The target is Lrp, the leucine-responsive regulatory protein from Sulfolobales: MSDKRRVEIDTVDKKLLMELLRDSRVSLRRLAEEMNVSPATLHNRLLRLMQEGVVKGFIALLDYTKLGYSLTSIIMAKVDGKHLVEFEKEISNYDNVIAVYDIVGEYDVAIVAKFRSVEDLDNFLKNLLKNPKVERTHTSIVLNVVKEDPRIRVI

The starting binder is a nanobody, numbered sequentially along its chain: EVQLQASGGGFVQPGGSLRLSCAASGYNLGRIGVGWFRQAPGKEREFVSAISNSWIDSTYYADSVKGRFTISRDNSKNTVYLQMNSLRAEDTATYYCAPVLPQYIDEFIEEIDYWGQGTQVTVSS

Here is the predicted structure of the unmutated complex.
């Protein structure tokens, strides 16, 4: 089960998080100077935000199209209700799956995945439909990725 | 204090092995980066190895220990280990573990005492 607990943050935490969203390589010493707080204060706040799970880590943002992942698909799946959570865990472990959403409506799960070729997409779909938990799927092939940014610009 | 508890040091002959442990109360070591550092008498503290949080799960090594030392994490015990093999006399030092940002190894705030007591490793013939 995911940890959905709300974490309370104050003005110092908020400023730190906003600066990290702009550039996570920002110097804590320089930021502390700009904010008129001690570097120890910011260090301890960042450590706490990591402990609370608000800051999950630091990674580069990549343009996967330039790395040969020319195909993006949104795949909707209708899944046997008693197996939904198990299915979601299985699909979330695929290296090429960037998002899995538990949804309401005609389908139960929305999957966003990247592929190098139509053959890779086809193999993925065939394996998905062989899964006895999956009743049916609907696949949308993305024509253009207009925006794909894990950040929101307000906190 | 941000100190983590290093243990498992001892005396060993050259070529021998030791496993160090880094533990914490109050910290979940799966949610932060943890680094190993060492300091020999009369020398500056130097980086040895680091492991990022469990989300990233990446490991880093100083050139002097690559291939001989292995860092790992056991989340069920909330413990980070440093397996030290093929030990040499130059590995003799007090070893410390501390929380780190692995993308900025050695970025420490002077006002914070990360280091605690450490654990002594002595490699002697």
């Amino acid at each position: 089960m995911s940890d959905k607990r709300r974490v309370e943050i104050d003005t110092v935490d908020k400023k730190l998080l906003m600066e990290l969203l702009r550039d996570s390589r920002v110097s804590l010493r320089r930021l502390a100077e700009e904010m008129n707080v001690s570097p120890a204060t910011l260090h301890n706040r960042l450590l706490r935000l990591m402990q609370e799970g608000v800051v999950k880590g630091f990674i580069a943002l990549l343009d996967y199209t330039k790395l040969g992942y020319s195909l993006t698909s949104i795949i909707m799946a209708k899944v046997d209700g008693k197996h939904l959570v198990e299915f979601e865990k299985e699909i979330s472990n695929y290296d090429n799956v960037i998002a899995v959403y538990d949804i309401v409506g005609e389908y139960d799960v929305a999957i966003v995945a990247k592929f190098r070729s139509v053959e890779d997409l086809d193999n993925f779909l065939k394996n998905l439909l062989k899964n006895p938990k999956v009743e049916r799927t609907h696949t949308s092939i993305v024509l253009n990725v207009v925006k794909e940014d894990p950040r929101i610009r307000v906190i | 204090e941000v100190q983590l508890q290093a243990s498992g040091g001892g005396f060993v002959q050259p070529g021998g092995s030791l496993r160090l442990s880094c533990a914490a109360s109050g910290y979940n070591l799966g949610r932060i980066g943890v680094g190993w550092f060492r300091q020999a008498p009369g020398k500056e503290r130097e980086f040895v190895s680091a492991i990022s949080n469990s989300w990233i799960d990446s490991t880093y090594y100083a050139d002097s220990v690559k291939g001989r030392f292995t860092i790992s994490r056991d989340n069920s015990k909330n413990t980070v280990y440093l397996q030290m093999n093929s030990l040499r006399a130059e590995d003799t030092a007090t070893y410390y573990c501390a929380p780190v940002l692995p993308q900025y190894i050695d970025e420490f705030i002077e006002e914070i005492d990360y280091w605690g007591q450490g654990t002594q490793v002595t490699v002697s013939s």

All structures and all effects of replacements described here are inferred by computation, and none is measured.

## Design 1: positions 32 and 109

Q: What is the predicted net effect on binding of changing the starting nanobody's Ile32 to Val and Ile109 to Leu?

A: No net effect. In CDR1, Val32 keeps the target's Gln51 and trades Leu47 for Met50. In CDR3, Ile109 lies against the target's Arg29, Pro39, Ala40 and His43, whereas Leu109 finds no lasting partner. New hydrogen bonds, from the binder's Tyr104 and Glu107 to the target's Ser24 backbone and Ser27 respectively, may compensate. The starting nanobody remains the current lead.

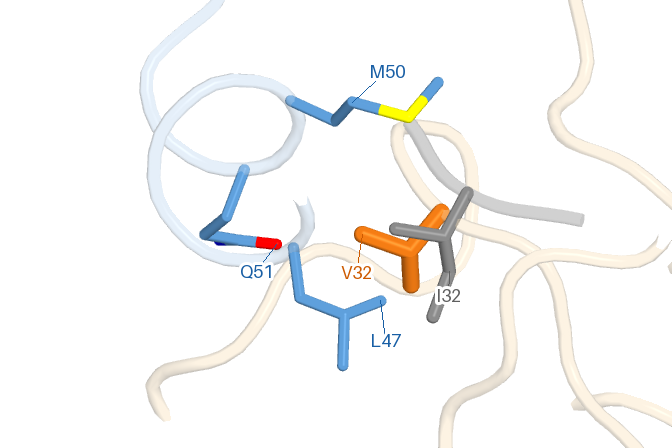
Ile32 to Val near the target's Leu47, Met50 and Gln51, with the old side chain gray, the new one orange and target residues blue. These views use one predicted model apiece and draw its polar contacts as dashes; the text goes by what most predictions agree on, which may be fewer bonds.

## Design 2: position 104

Q: With Tyr104 changed to Asp, is this design predicted to out-bind the current lead?

A: No, it falls short. Tyr104, in CDR3, rests against the target's Arg25 and hydrogen-bonds to its backbone. The Asp design cannot be placed reliably on the target, so its contacts are unknown. A short, charged side chain probably lacks the reach and broad surface of the ring. Tyr104 stays.

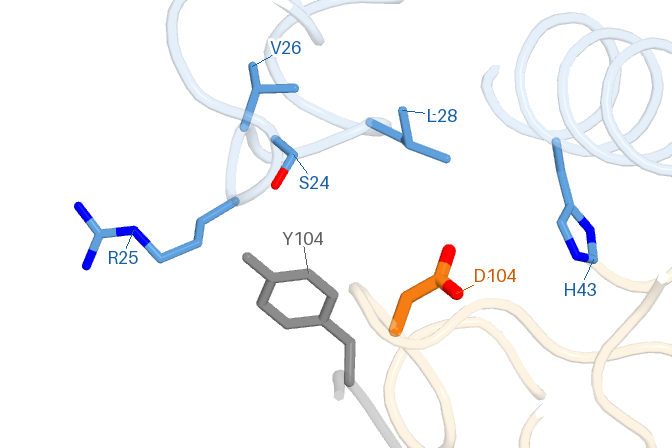
Tyr104 to Asp, with the target's Ser24, Arg25, Val26, Leu28 and His43.

## Design 3: positions 31 and 103

Q: If a design with Arg31 to Asn and Gln103 to Tyr were built, would it be expected to beat the current lead?

A: Probably not; it would fall short. Arg31, in CDR1, forms a salt bridge with the target's Asp3 and hydrogen-bonds to the backbone of Gln51 and Glu52. Gln103, in CDR3, touches the target's Phe58. Asn loses charge and length while Tyr adds bulk, but no dependable pose emerges and either could be responsible. Neither is kept.

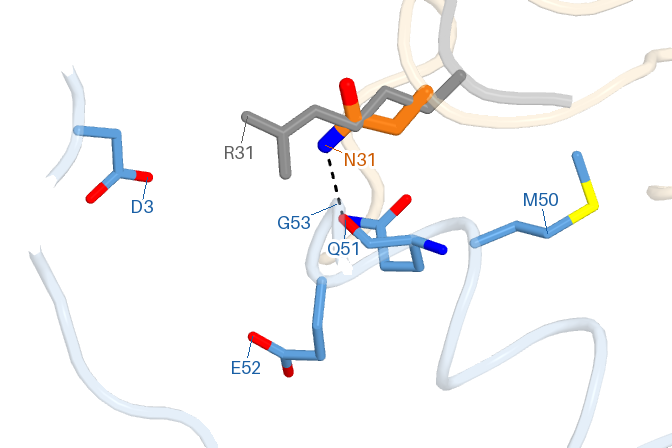
Arg31 to Asn, near the target's Asp3, Gln51, Glu52 and Gly53.

## Design 4: position 27

Q: What is the computed binding outcome of Tyr27 to Glu?

A: A reduction. Tyr27, in CDR1, leans on Leu47 and Gln51 of a target helix. The Glu design has no trustworthy pose, but a carboxylate is plausibly a poor substitute for a ring beside a hydrophobic leucine. The current lead stands.

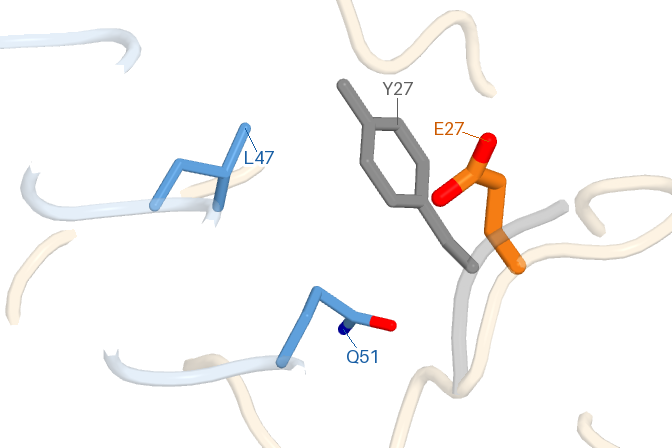
Tyr27 to Glu, laid onto the earlier design's pose beside the target's Leu47 and Gln51.

## Design 5: position 101

Q: If Leu101 were changed to Val, would predicted binding suffer?

A: No, it would actually improve. Leu101, in CDR3, touches only the target's Leu46, while the smaller Val reaches Leu46, Met50 and Phe58. The binder's Tyr104 also gains contact with Leu46 and a hydrogen bond to the target's Ser24 backbone, although the binder's Tyr27 and Ile32 lose Leu47. A compact, branched side chain seems to let the loop settle into this hydrophobic patch. This design becomes the current lead.

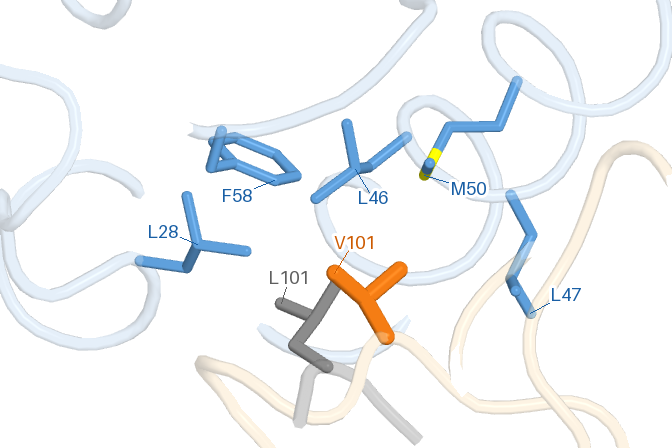
Leu101 to Val, among the target's Leu28, Leu46, Leu47, Met50 and Phe58.

## Design 6: positions 104 and 111

Q: Would you expect Tyr104 to Phe, together with Glu111 to Leu, to loosen the binder's hold?

A: Yes, the modelled hold loosens. Phe104 keeps the target's Leu28 and Leu46, but loses Phe58 and, lacking a hydroxyl, Tyr's hydrogen bonds to the Ser24 and Val26 backbone. Leu111, also in CDR3, gains the target's Leu28 and a backbone hydrogen bond to His43, but gives up a salt bridge with Arg29. Either polar loss could matter, and both replacements are dropped.

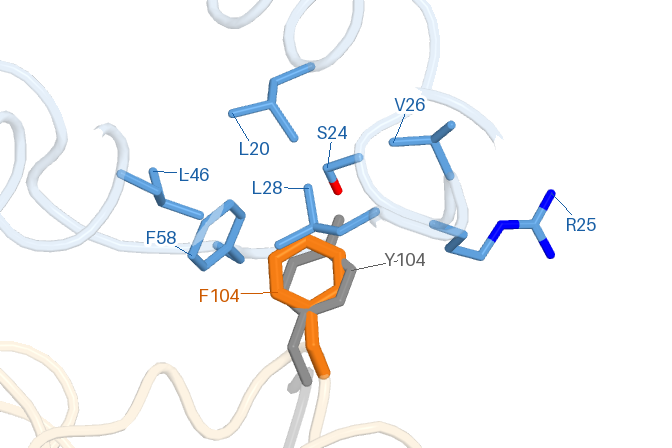
Tyr104 to Phe, with the target's Ser24, Val26, Leu28, Leu46 and Phe58.

## Design 7: position 32

Q: What is the predicted net effect of altering the current lead by Ile32 to Val alone?

A: No net effect. Both side chains sit against the target's Met50 and Gln51, so the extra carbon of Ile appears dispensable. The current lead keeps Ile32.

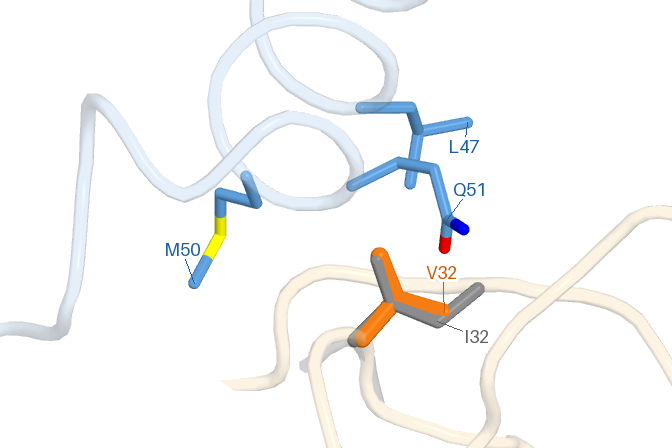
Ile32 to Val, beside the target's Leu47, Met50 and Gln51.

## Design 8: positions 55 and 108

Q: Can a design with Trp55 to Arg and Phe108 to Val out-bind the current lead?

A: Yes, it is predicted to. In CDR2, Trp55 covers the target's Lys56, Gly57 and Ile59, while Arg55 keeps only Lys56, a fellow positive charge. In CDR3, Phe108 touches the target's His43 and Leu47, and Val108 shifts to Pro39 and His43. The binder's Val100 now meets His43 too, and Val101 forms a backbone hydrogen bond with it. Removing a bulky ring may let CDR3 close around His43, but neither replacement is tested alone. Both enter the current lead.

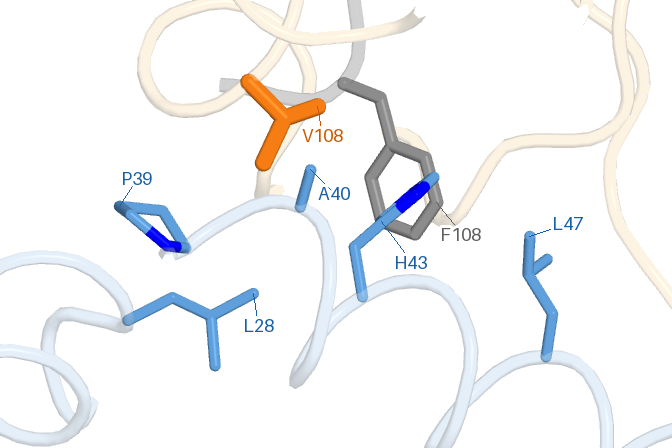
Phe108 to Val, near the target's Pro39, Ala40, His43 and Leu47.

## Design 9: position 114

Q: Assuming Tyr114 to Asp were built, would it be expected to bind better than the current lead?

A: Probably not; they would be even. Tyr114, at the end of CDR3, now only grazes the target's His43, Asn44 and Leu47, and Asp makes no persistent contact. There seems to be little to lose at this edge of the interface. Tyr114 stays.

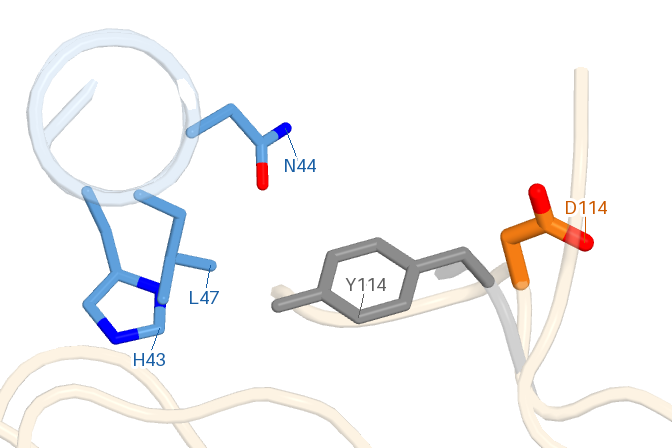
Tyr114 to Asp, with the target's His43, Asn44 and Leu47.

## Design 10: positions 104 and 108

Q: What is the modelled binding outcome of Tyr104 to Ile combined with Val108 to His?

A: A large reduction, with no reliable pose. Ile cannot reproduce the hydrogen bonds from Tyr104's side chain to the target's backbone at Ser24 and Val26, and may fit differently against Leu28 and Leu46. His puts a larger, polar ring where Val108 meets the target's Pro39 and His43. The blame cannot be divided, and neither is kept.

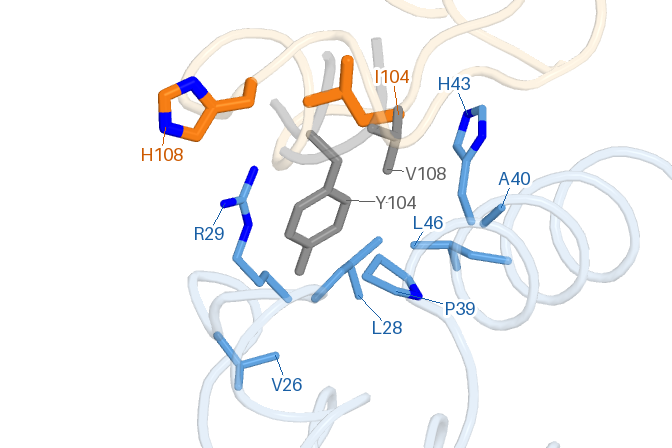
Tyr104 to Ile and Val108 to His, with the target's Val26, Leu28, Pro39, His43 and Leu46.

## Design 11: positions 32 and 114

Q: If Ile32 to Val and Tyr114 to Asp were made together, would predicted binding suffer?

A: No, it would hold steady. Val32 retains the target's Leu47 while letting go of Met50 and Gln51, and Asp114 again has no stable partner. This agrees with each replacement's neutral result alone. The current lead is unchanged.

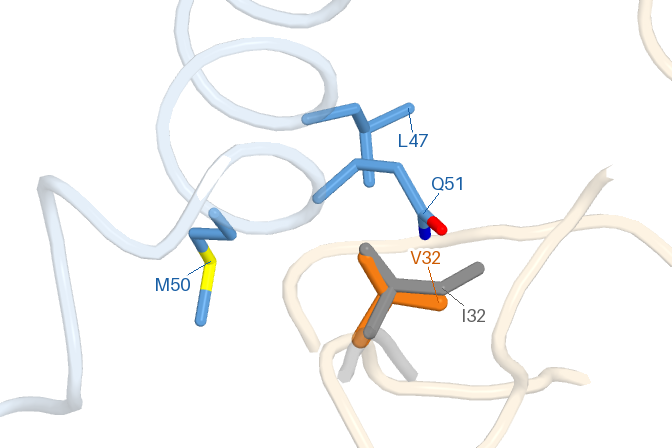
Ile32 to Val, next to the target's Leu47, Met50 and Gln51.

## Design 12: positions 32 and 101

Q: Would you expect Ile32 to Leu and Val101 to Phe to loosen the binder's hold?

A: Yes, the predicted hold loosens sharply, and no credible pose is found. Val101 nestles among the target's His43, Leu46, Leu47 and Phe58. Since Val already fares better than Leu there, Phe may well be too large. Leu32 also changes the branching against the target's Leu47, Met50 and Gln51, and could contribute. Both are discarded.

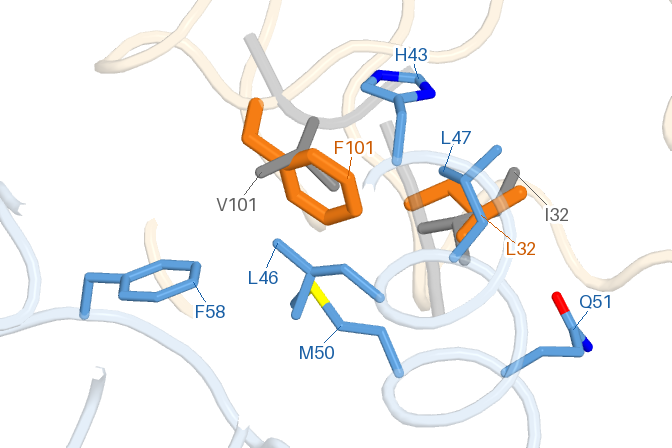
Val101 to Phe and Ile32 to Leu, with the target's His43, Leu46, Leu47, Met50, Gln51 and Phe58.

## Design 13: positions 31 and 111

Q: What net effect on binding is computed for Arg31 to Lys with Glu111 to Ser?

A: None to speak of. Lys31 still touches the target's Gln51, but loses the hydrogen bond to its backbone and the salt bridge with Asp3. Ser111 loses the target's Pro39 but preserves a hydrogen bond to the Ala40 backbone. The lost contacts apparently count for little here. The current lead stands.

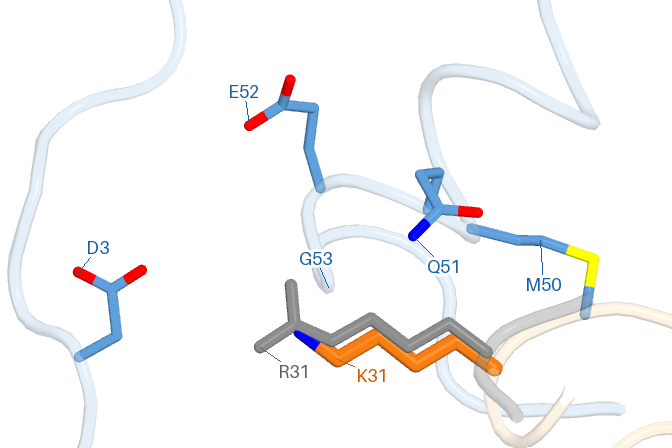
Arg31 to Lys, near the target's Asp3, Gln51, Glu52 and Gly53.

## Design 14: position 28

Q: Is Asn28 to Pro predicted to out-bind the current lead?

A: No, it ties. This CDR1 residue hydrogen-bonds to the target's Gln51 through its own backbone, and Pro preserves that bond, which likely makes the side chain unimportant. Asn28 stays.

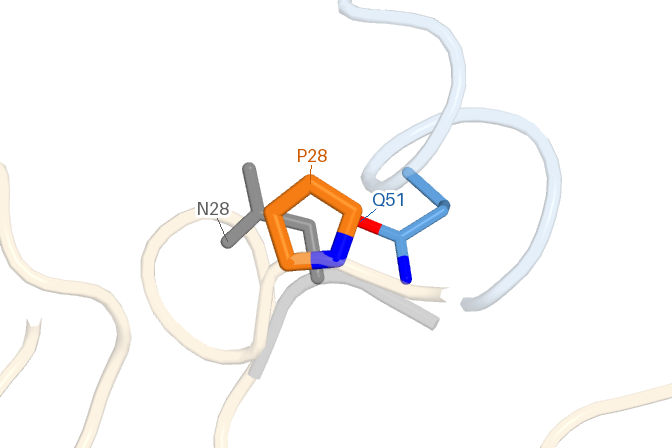
Asn28 to Pro, beside the target's Gln51.

## Design 15: positions 32 and 56

Q: If a design with Ile32 to Val and Ile56 to Gly were built, would it be expected to beat the current lead?

A: Most likely, yes. Val32 again keeps only the target's Leu47, and neither Ile nor Gly at CDR2 position 56 holds a steady contact. The binder's Asn53 gains the target's Met50, and its Glu111 moves from the target's Pro39 onto Ala40. Val32's earlier ties point toward Gly56, which may free CDR2 to adjust, but Gly56 is not tested alone and the contacts explain little. This design becomes the current lead.

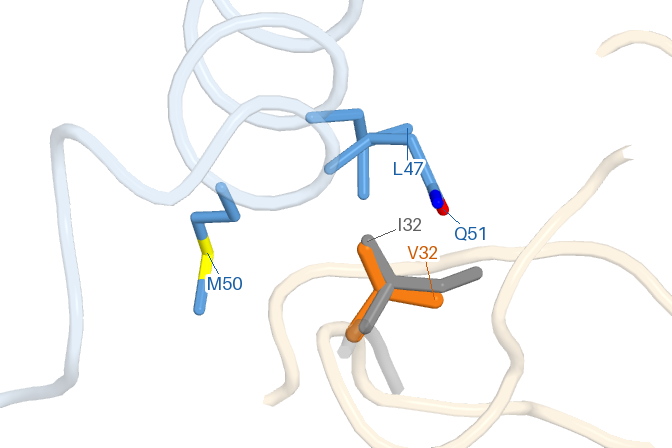
Ile32 to Val, with the target's Leu47, Met50 and Gln51.

## Design 16: position 107

Q: What is the predicted binding outcome of Glu107 to Arg?

A: A large reduction. Glu107, in CDR3, lies along the target's Ser27, Leu28 and Arg29, hydrogen-bonding to Ser27 and to the backbone of Leu28 and Arg29. Backbone amides near the start of a helix suit a carboxylate. Arg loses these bonds and brings a positive charge close to Arg29, probably adding repulsion. Glu107 stays.

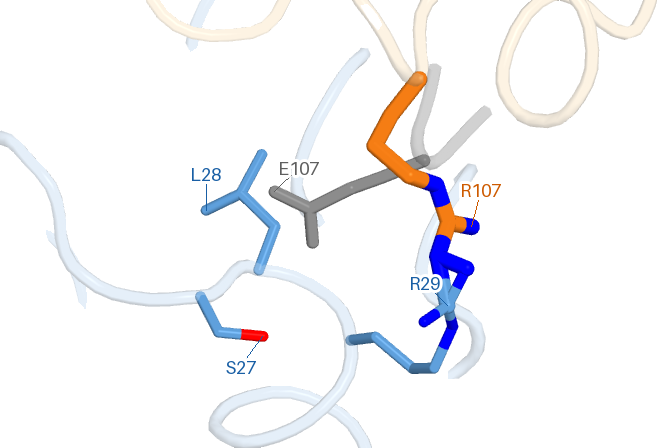
Glu107 to Arg, with the target's Ser27, Leu28 and Arg29.

## What the target asks of a binder

Design 15 is the best overall, with a confidently modelled interface and far better predicted binding than the start. It carries Ile32 to Val, Trp55 to Arg, Ile56 to Gly, Leu101 to Val and Phe108 to Val.

Its sequence is: EVQLQASGGGFVQPGGSLRLSCAASGYNLGRVGVGWFRQAPGKEREFVSAISNSRGDSTYYADSVKGRFTISRDNSKNTVYLQMNSLRAEDTATYYCAPVVPQYIDEVIEEIDYWGQGTQVTVSS

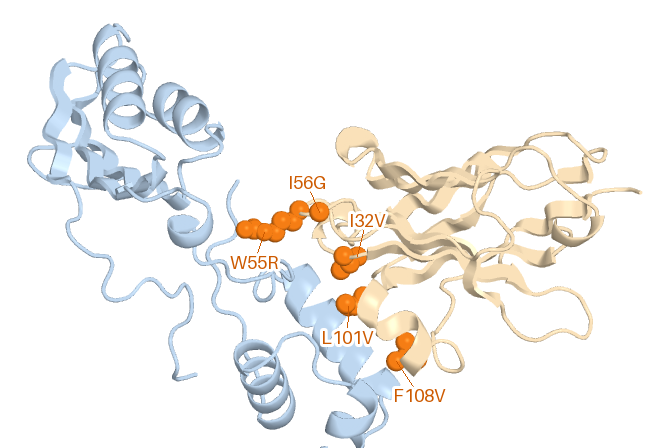
The final complex, with the target pale blue, the binder pale orange and side chains that differ from the start as orange spheres.

The predictions favor an interface carried mainly by CDR3. Binder position 101 suits a compact hydrophobic residue, Val, against the target's His43, Leu46, Leu47 and Phe58. Position 104 suits Tyr, which combines a ring for the target's Leu28 and Leu46 with a hydroxyl for the Val26 backbone. Position 107 suits Glu, accepting hydrogen bonds along the target's Ser27 to Arg29. Val108 against the target's Pro39 and His43 is also favored, as are Arg55 and Gly56, though each appears only in a paired replacement.

In CDR1, the predictions favor Tyr27 beside the target's Gln51 and accept Ile or Val at 32. Binder positions 28 and 114 tolerate the replacements tried, as does Lys31 paired with Ser111. They argue against a positive charge at 107 and acidic residues at 27 or 104. Less certainly, they also disfavor losing the hydroxyl at 104 or putting bulky side chains at 101 and 108.